# Refining a minibinder against a DHHA1 domain-containing protein

The target is a DHHA1 domain-containing protein from Vibrio vulnificus.

Target sequence: MEFCVFESVIAGYTVPTLNCNYMFASDAGNIMAEGVPFSATYQETGGYRKYSLRSVPNGGIDVSEIAAKFGGGGHKHAAGFKIALSELQWLDEPEGASYAL

Starting binder: NPSLSLKKMIRILGKLAAMFVKDPSKPVPVKVTYVFRDKKDPSKYITKRAEGYLKNAELFLDAPEDPNYHAMPLTLEN

Predicted complex (target, then binder):
């Protein structure tokens, strides 16, 4: 088994991030969100990177406000947005951190 | 003395890996990569890699130079 968790910068927050199938977004996102403002999972499909954000009620922030900055939305502790793959060169993230689970 | 964030990250990695295991009682070989920003130079990323195994939702990572830490979270290496 092989996987990668990396820190990405989303809306000025440095957060734990995992590339995984969307079916794991809630469970993996909730695990990673403990003790940080929020977590991110993403899946690349259909020409987009689709982010799922999670935060915990105790100490986490409203992720719907974060998602809205990128044209997305959702609920206070579960939200999402998408970025066209052609726009990813503007993201501040490490090279080689794209392995999917 | 490992930092609290590193100990917490190793625990999180164990929980994440456990999501993908059908029989948690059987040891599963794992290769983990953790990438974080260098606190001294935030324009750079530090990559740590470790190998080990997952059993009963606990991640046991090898430290190449210090086998005595196998019962506690191990240091990830580049």
């Amino acid at each position: 088994m092989e996987f990668c968790v990396f820190e990405s910068v989303i809306a000025g927050y440095t957060v734990p991030t995992l590339n995984c199938n969307y079916m794991f977004a809630s469970d993996a996102g909730n695990i990673m969100a403990e003790g940080v403002p929020f977590s991110a999972t993403y899946q690349e499909t259909g020409g987009y990177r689709k982010y799922s954000l999670r935060s915990v009620p105790n100490g986490g922030i409203d992720v719907s406000e974060i998602a809205a900055k990128f044209g997305g939305g959702g609920h206070k502790h579960a939200a999402g947005f998408k970025i066209a793959l052609s726009e990813l060169q503007w993201l501040d993230e490490p090279e080689g951190a794209s392995y999917a689970l | 003395n490992p930092s609290l964030s590193l100990k917490k990250m190793i625990r999180i990695l164990g929980k994440l890996a456990a999501m993908f295991v059908k029989d948690p009682s059987k040891p599963v070989p794992v290769k983990v990569t953790y990438v974080f920003r260098d606190k001294k130079d935030p324009s750079k990323y530090i990559t740590k890699r470790a190998e080990g195994y997952l059993k009963n939702a606990e991640l046991f990572l090898d430290a190449p130079e210090d086998p005595n830490y196998h019962a506690m979270p191990l240091t990830l290496e580049n």

All structures and effects on binding described here are computed predictions, not measurements.

## The binder's helix and first strands

Step 1 applies Met19→Gly + Phe36→Tyr + Tyr45→Ile to the starting binder, the initial baseline. Met19 lies against target Phe24, Asp27, Ala28 and Ile31, Phe36 meets target Glu7, and Tyr45 hydrogen-bonds to target Asp92. The variant ranks worse and cannot be placed reliably. Glycine plausibly costs both packing and helix stability, though its effect is not isolated.

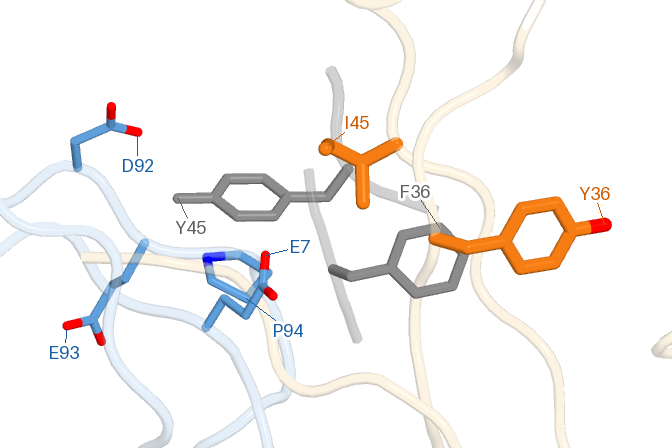
Tyr45→Ile + Phe36→Tyr on the earlier pose, with old side chains gray, new ones orange, and target Glu7, Asp92, Glu93 and Pro94 blue. Only one of the repeated predictions is pictured each time, with dashes for its possible hydrogen bonds; the text goes by what most predictions agree on, which may be fewer bonds.

Step 2, Leu13→Tyr + Leu16→Ile, changes two helix residues that share target Phe3. Leu13 also touches target Val5, and Leu16 target Ala28, Ile31 and Met32. The pair is computed to be unfavorable, with no dependable pose. This nonpolar patch may prefer leucine's shape.

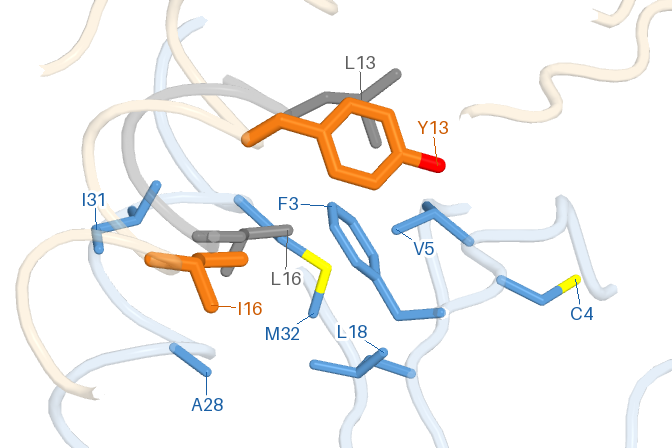
Leu13→Tyr + Leu16→Ile on the earlier pose, near target Phe3, Val5 and Ile31.

Step 3 makes Ile12→Val + Leu13→Ile, where the helix covers target Met32, Phe3 and Val5. It is expected to reduce affinity. The pose is uncertain, but since both side chains stay nonpolar, size and branching probably matter.

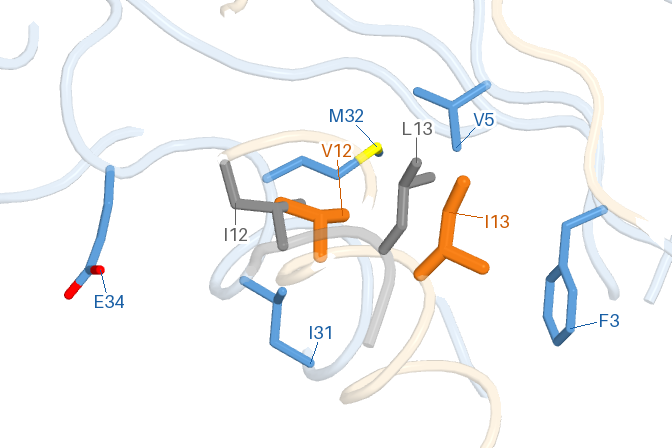
Ile12→Val + Leu13→Ile beside target Phe3, Val5 and Met32.

Step 4, Leu16→Asn + Val35→Leu, alters the leucine on target Phe3 and Ile31 and a strand residue whose backbone pairs with target Val5 and Glu7. The design ranks worse, and its placement is unresolved. Burying a polar amide is one likely cost.

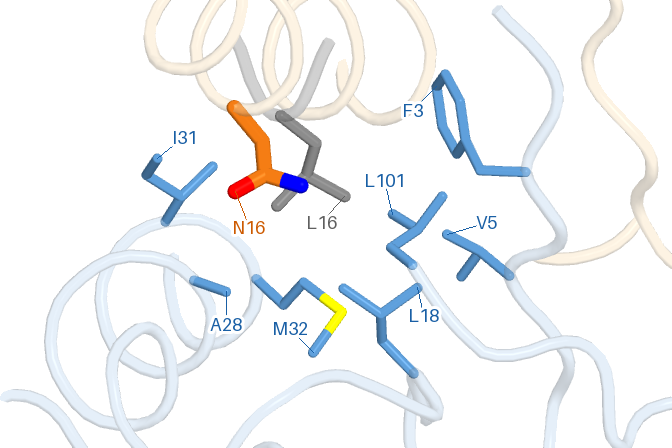
Leu16→Asn on the earlier pose, among target Phe3, Ala28, Ile31 and Met32.

## Around the target's first strand

Step 5 introduces Pro73→Arg in the binder's fourth strand, where proline makes no lasting contact. The substitution is computed to be favorable and enters the baseline. The binder shifts, and Arg73 lies against target Cys4 and Tyr99 and hydrogen-bonds to the backbone of target Glu95. Arginine's reach probably helps, as may relieving a strand of proline.

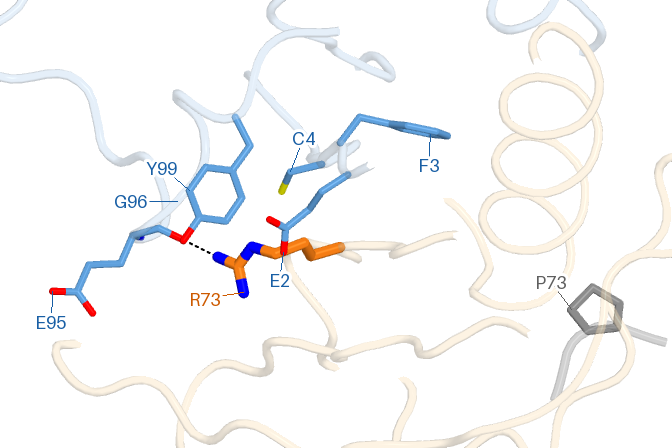
Pro73→Arg in the new pose, with target Cys4, Glu95 and Tyr99.

Step 6 tests Leu13→Asn alone, at the contact with target Phe3 and Val5. It ranks far worse, and no reliable pose emerges. The likely reason is that asparagine must shed water without finding hydrogen-bond partners on these side chains.

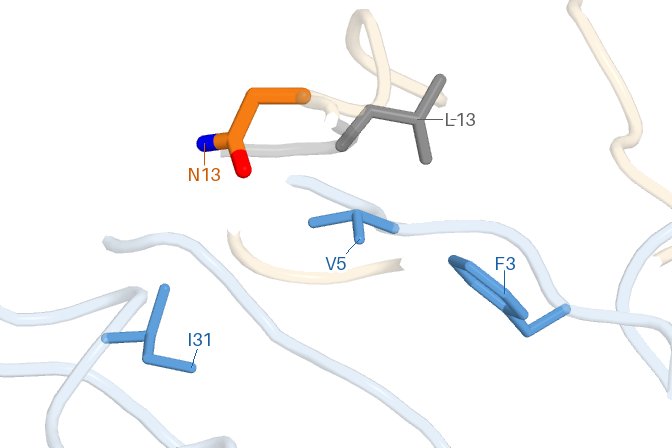
Leu13→Asn near target Phe3, Val5 and Ile31.

Step 7 combines Leu16→Val + Ala17→Leu + Arg73→Lys. Both helix residues touch target Phe3, while Arg73 reaches target Cys4, Glu95 and Tyr99. Affinity is expected to fall. Val16 retains only target Ile31, Leu17 stays on target Phe3, and Lys73 keeps only target Cys4, so thinner packing may be responsible.

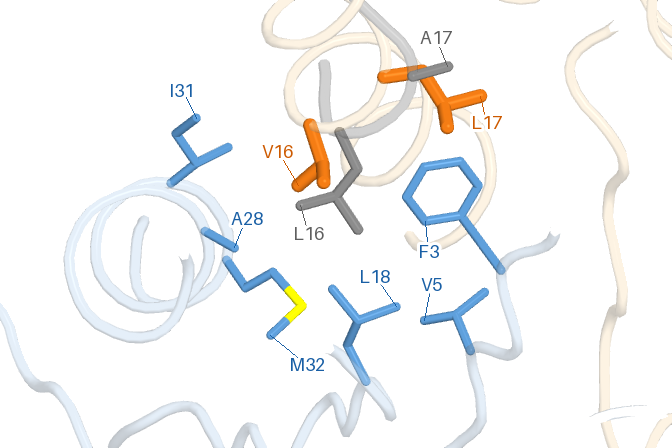
Leu16→Val + Ala17→Leu with target Phe3, Ala28, Ile31 and Met32.

Step 8 is Met9→Phe + Ala50→Val + Ala71→Pro. In the baseline, Met9 rests on target Val5 and Phe6, Ala71 on target Phe6 and Pro94, and Ala50 has no stable contact. The variant ranks far better, and all three are carried forward. Phe9 keeps methionine's partners, Pro71 grazes target Glu7, and Val50 remains unengaged, while binder Asn1 gains a hydrogen bond to target Thr14. The rigid aromatic ring may fill its site better, but the credit cannot be divided.

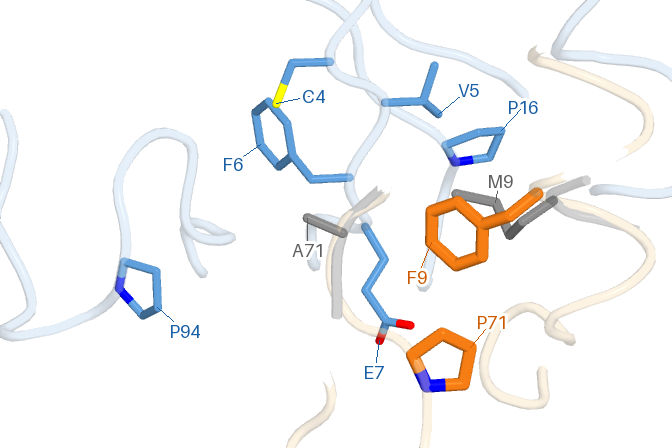
Met9→Phe + Ala71→Pro with target Val5, Phe6, Glu7 and Pro94.

## The binder's N-terminus and fourth strand

Step 9, Asn1→Pro, replaces the residue touching target Thr14 and Pro37. The ranking is essentially unchanged, so the baseline stays. Pro1 meets target Val9, and the backbone of binder Pro2 bonds to target Thr14, perhaps compensating.

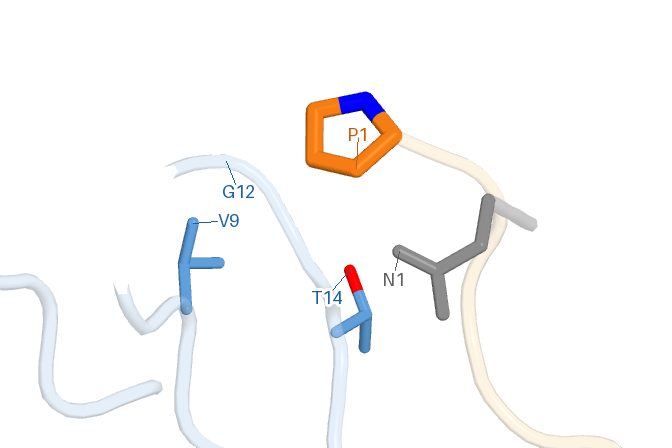
Asn1→Pro in the new pose, with target Val9, Gly12 and Thr14.

Step 10 makes Asn1→Gln + Phe9→Leu + Lys31→Ser. Asn1 bonds to target Thr14 and Phe9 covers target Val5 and Phe6; Lys31, originally paired with the target's first strand, no longer holds a contact. The set is computed to be unfavorable. Gln1 lies against target Tyr13 and Thr14, but Leu9 scarcely reaches target Val5, suggesting that the ring is missed.

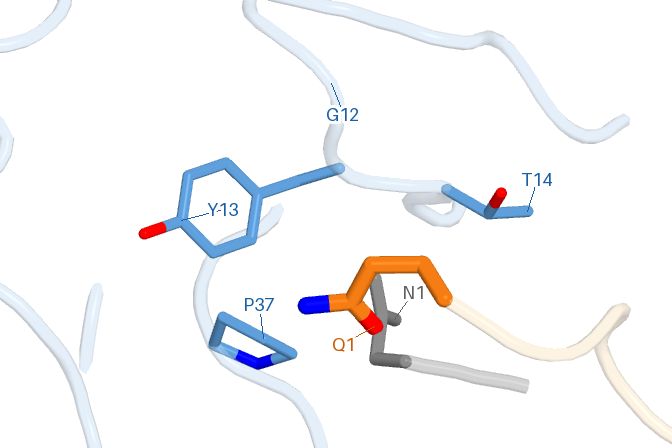
Asn1→Gln beside target Tyr13, Thr14 and Pro37.

Step 11 isolates Arg73→Lys, where arginine now contacts target Cys4, Phe6 and Gly96. It is computed to be neutral and is not adopted. Lysine preserves the first two contacts, probably through the long aliphatic stem that both residues share.

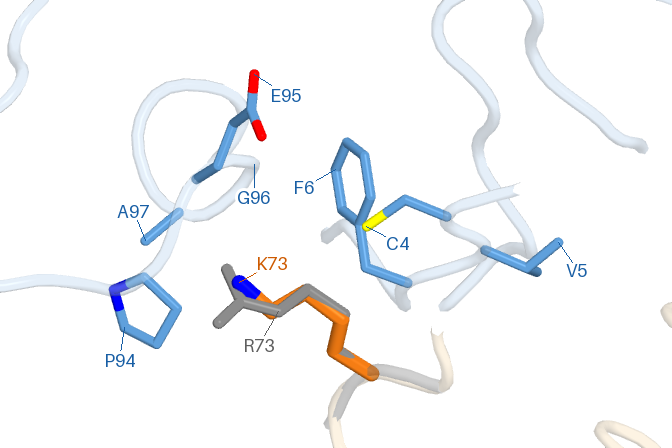
Arg73→Lys with target Cys4, Phe6 and Gly96.

Step 12, Asn1→Gln + Phe9→Leu + Thr75→Ile, revisits the contacts with target Thr14, Val5 and Phe6 and adds a strand position over target Glu2 and Cys4. A large reduction in affinity is expected. Ile75 keeps threonine's partners, whereas Gln1 and Leu9 only brush the target. Loss of the ring is again a suspect, although it never occurs without Gln1.

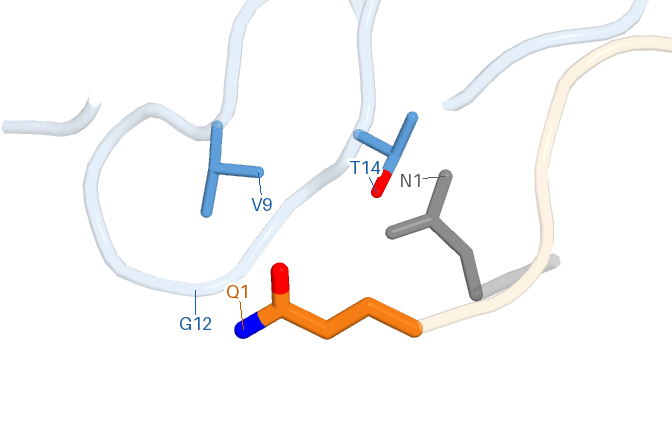
Asn1→Gln in the new pose, near target Val9, Gly12 and Thr14.

## The helix flanks and the paired strand edge

Step 13 introduces Lys8→Leu + Met72→Glu. Lys8 hydrogen-bonds to the backbone of target Glu34, and Met72 meets target Glu7 through both backbone pairing and packing. The pair ranks better and becomes the baseline. Leu8 only skims target Glu34 and Val36, and Glu72 keeps just the backbone bond. These contacts do not explain the gain, which may be indirect: binder Arg11 now bonds to target Glu34, and binder Leu4 reaches target Thr14.

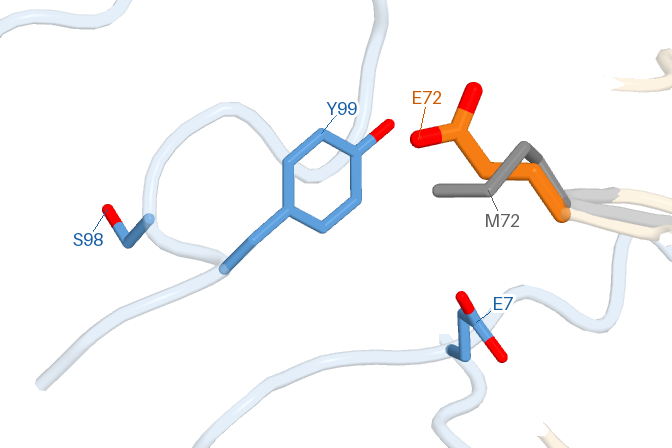
Met72→Glu with target Glu7, Ser98 and Tyr99.

Step 14, Ala17→Ile, enlarges a helix residue touching target Met1 and Phe3. It ranks about level with the baseline, which stands. Ile17 contacts only Phe3 of that pair, and binder Asn78 loses its hold on target Met1; the added bulk appears to bring no net benefit.

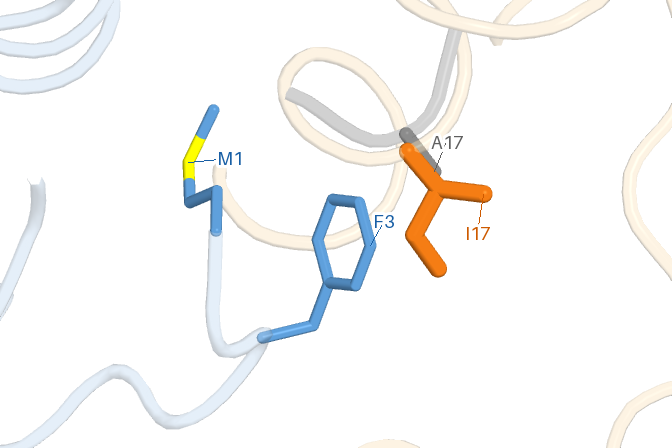
Ala17→Ile beside target Met1 and Phe3.

Step 15 applies Leu4→Arg + Leu16→Ile + Thr75→Val. Leu4 nestles among target Glu7, Thr14, Val15 and Pro16, Leu16 covers target Phe3, Ala28 and Ile31, and Thr75 meets target Glu2 and Cys4. The combination is computed to be unfavorable. Ile16 and Val75 keep those partners, but Arg4 disengages, making the lost loop anchor a likely cause.

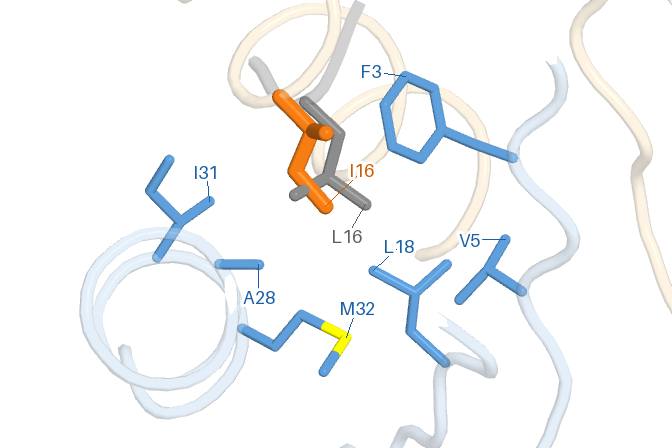
Leu16→Ile among target Phe3, Ala28 and Ile31.

Step 16 tries Ala17→Met at the contact with target Met1 and Phe3. Little change in affinity is expected, and alanine stays. Like isoleucine, methionine touches only target Phe3, suggesting that this site tolerates size without rewarding it.

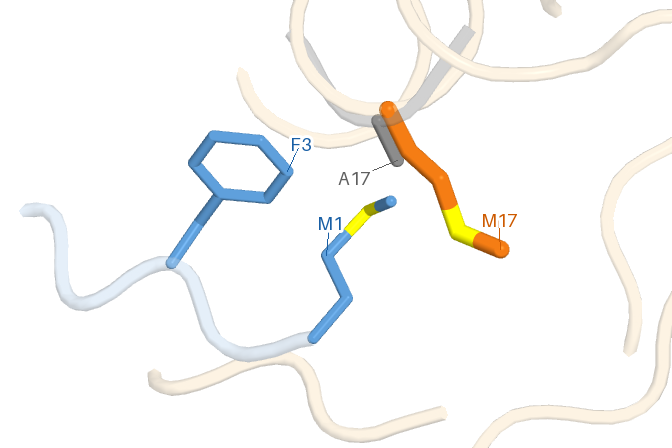
Ala17→Met beside target Met1 and Phe3.

Step 17, Leu8→Gly + Glu72→Met, changes a light contact with target Glu34 and Val36 and the backbone partner of target Glu7. This variant ranks worse. Met72 keeps the pairing, Gly8 loses contact, and binder Leu4 slips from target Thr14 and Pro16. Glycine may loosen the helix and adjoining loop, though losing Glu72 could also contribute.

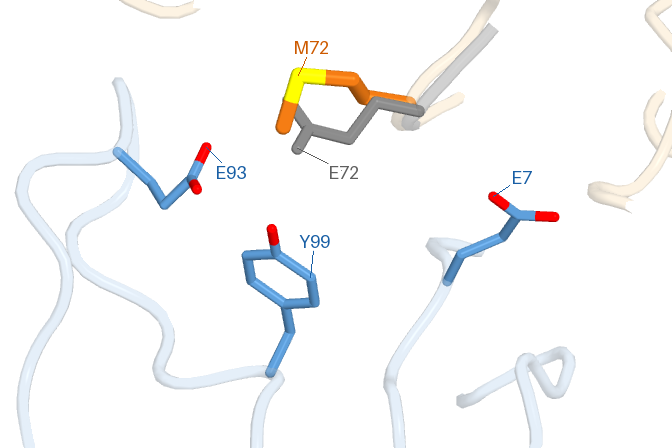
Glu72→Met with target Glu7, Glu93 and Tyr99.

Step 18 makes Leu8→Gln + His70→Glu + Leu76→Ile. The first two residues touch the target only lightly, while Leu76 pairs its backbone with target Phe3. The computed effect is negligible, leaving the baseline in place. Gln8 remains marginal, Glu70 has no stable contact, and Ile76 adds packing against target Phe3. Binder Glu77 approaches the like-charged target Glu2, possibly offsetting that packing.

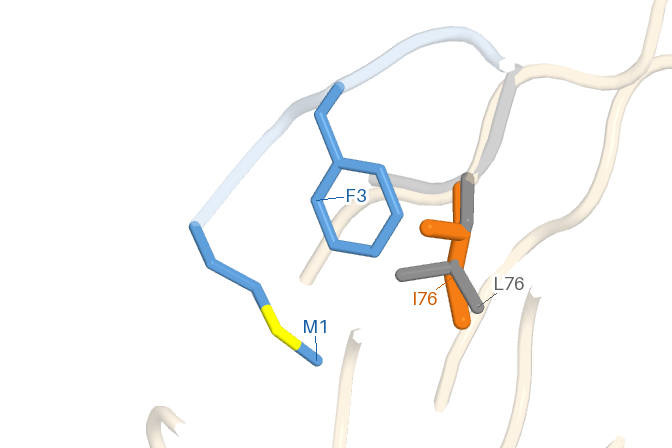
Leu76→Ile near target Met1 and Phe3.

Step 19 combines Arg11→Asn + Glu72→Lys + Arg73→Asp. Arg11 bonds to target Glu34, Glu72 pairs with target Glu7, and Arg73 lies across target Cys4 and Phe6. The result is computed to be strongly unfavorable. The binder shifts and all three positions lose their contacts. Aspartate lacks arginine's long stem and suits strands poorly, which may account for part of the loss.

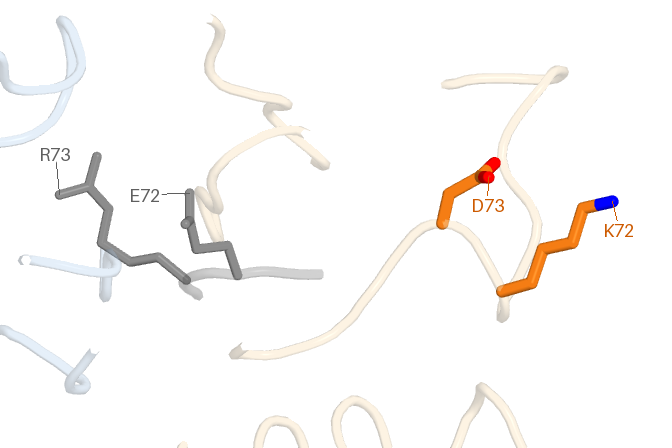
Glu72→Lys + Arg73→Asp, with the old binder laid onto the new pose.

## The whole interface

The best design is the baseline from step 13, which carries Lys8→Leu + Met9→Phe + Ala50→Val + Ala71→Pro + Met72→Glu + Pro73→Arg and ranks far better than the start.

Its sequence: NPSLSLKLFIRILGKLAAMFVKDPSKPVPVKVTYVFRDKKDPSKYITKRVEGYLKNAELFLDAPEDPNYHPERLTLEN

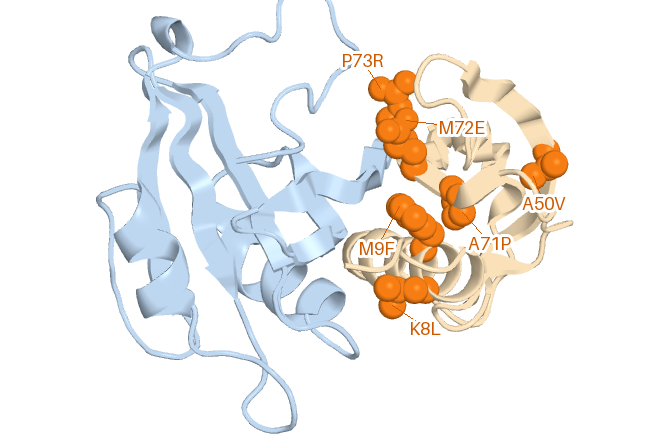
The final complex, with the target pale blue, the binder pale orange and the substituted side chains as orange spheres.

The predictions favor a binder that pairs a strand with the target's first strand and covers the adjoining nonpolar surface with a helix. The binder's first strand supplies that pairing initially. In the confidently modelled final complex its fourth strand does, with Glu72, Leu74, Leu76 and Asn78 bonding through their backbones to target Glu7, Val5, Phe3 and Met1.

On the helix, the favored side chains are aromatic Phe9 and aliphatic Ile12, Leu13 and Leu16, flanked by Met19, Phe20 and a salt bridge from Lys15 to target Glu34. Binder position 4 appears to suit leucine, and position 73 a long arginine or lysine over target Cys4 and Phe6. Position 17 accepts larger nonpolar residues without gain.

The predictions argue most directly against polar asparagine at binder position 13. Combined substitutions also caution against glycine in the helix, smaller or reshaped residues at positions 9, 12 and 16, arginine at 4, and reversed charges at 72 and 73.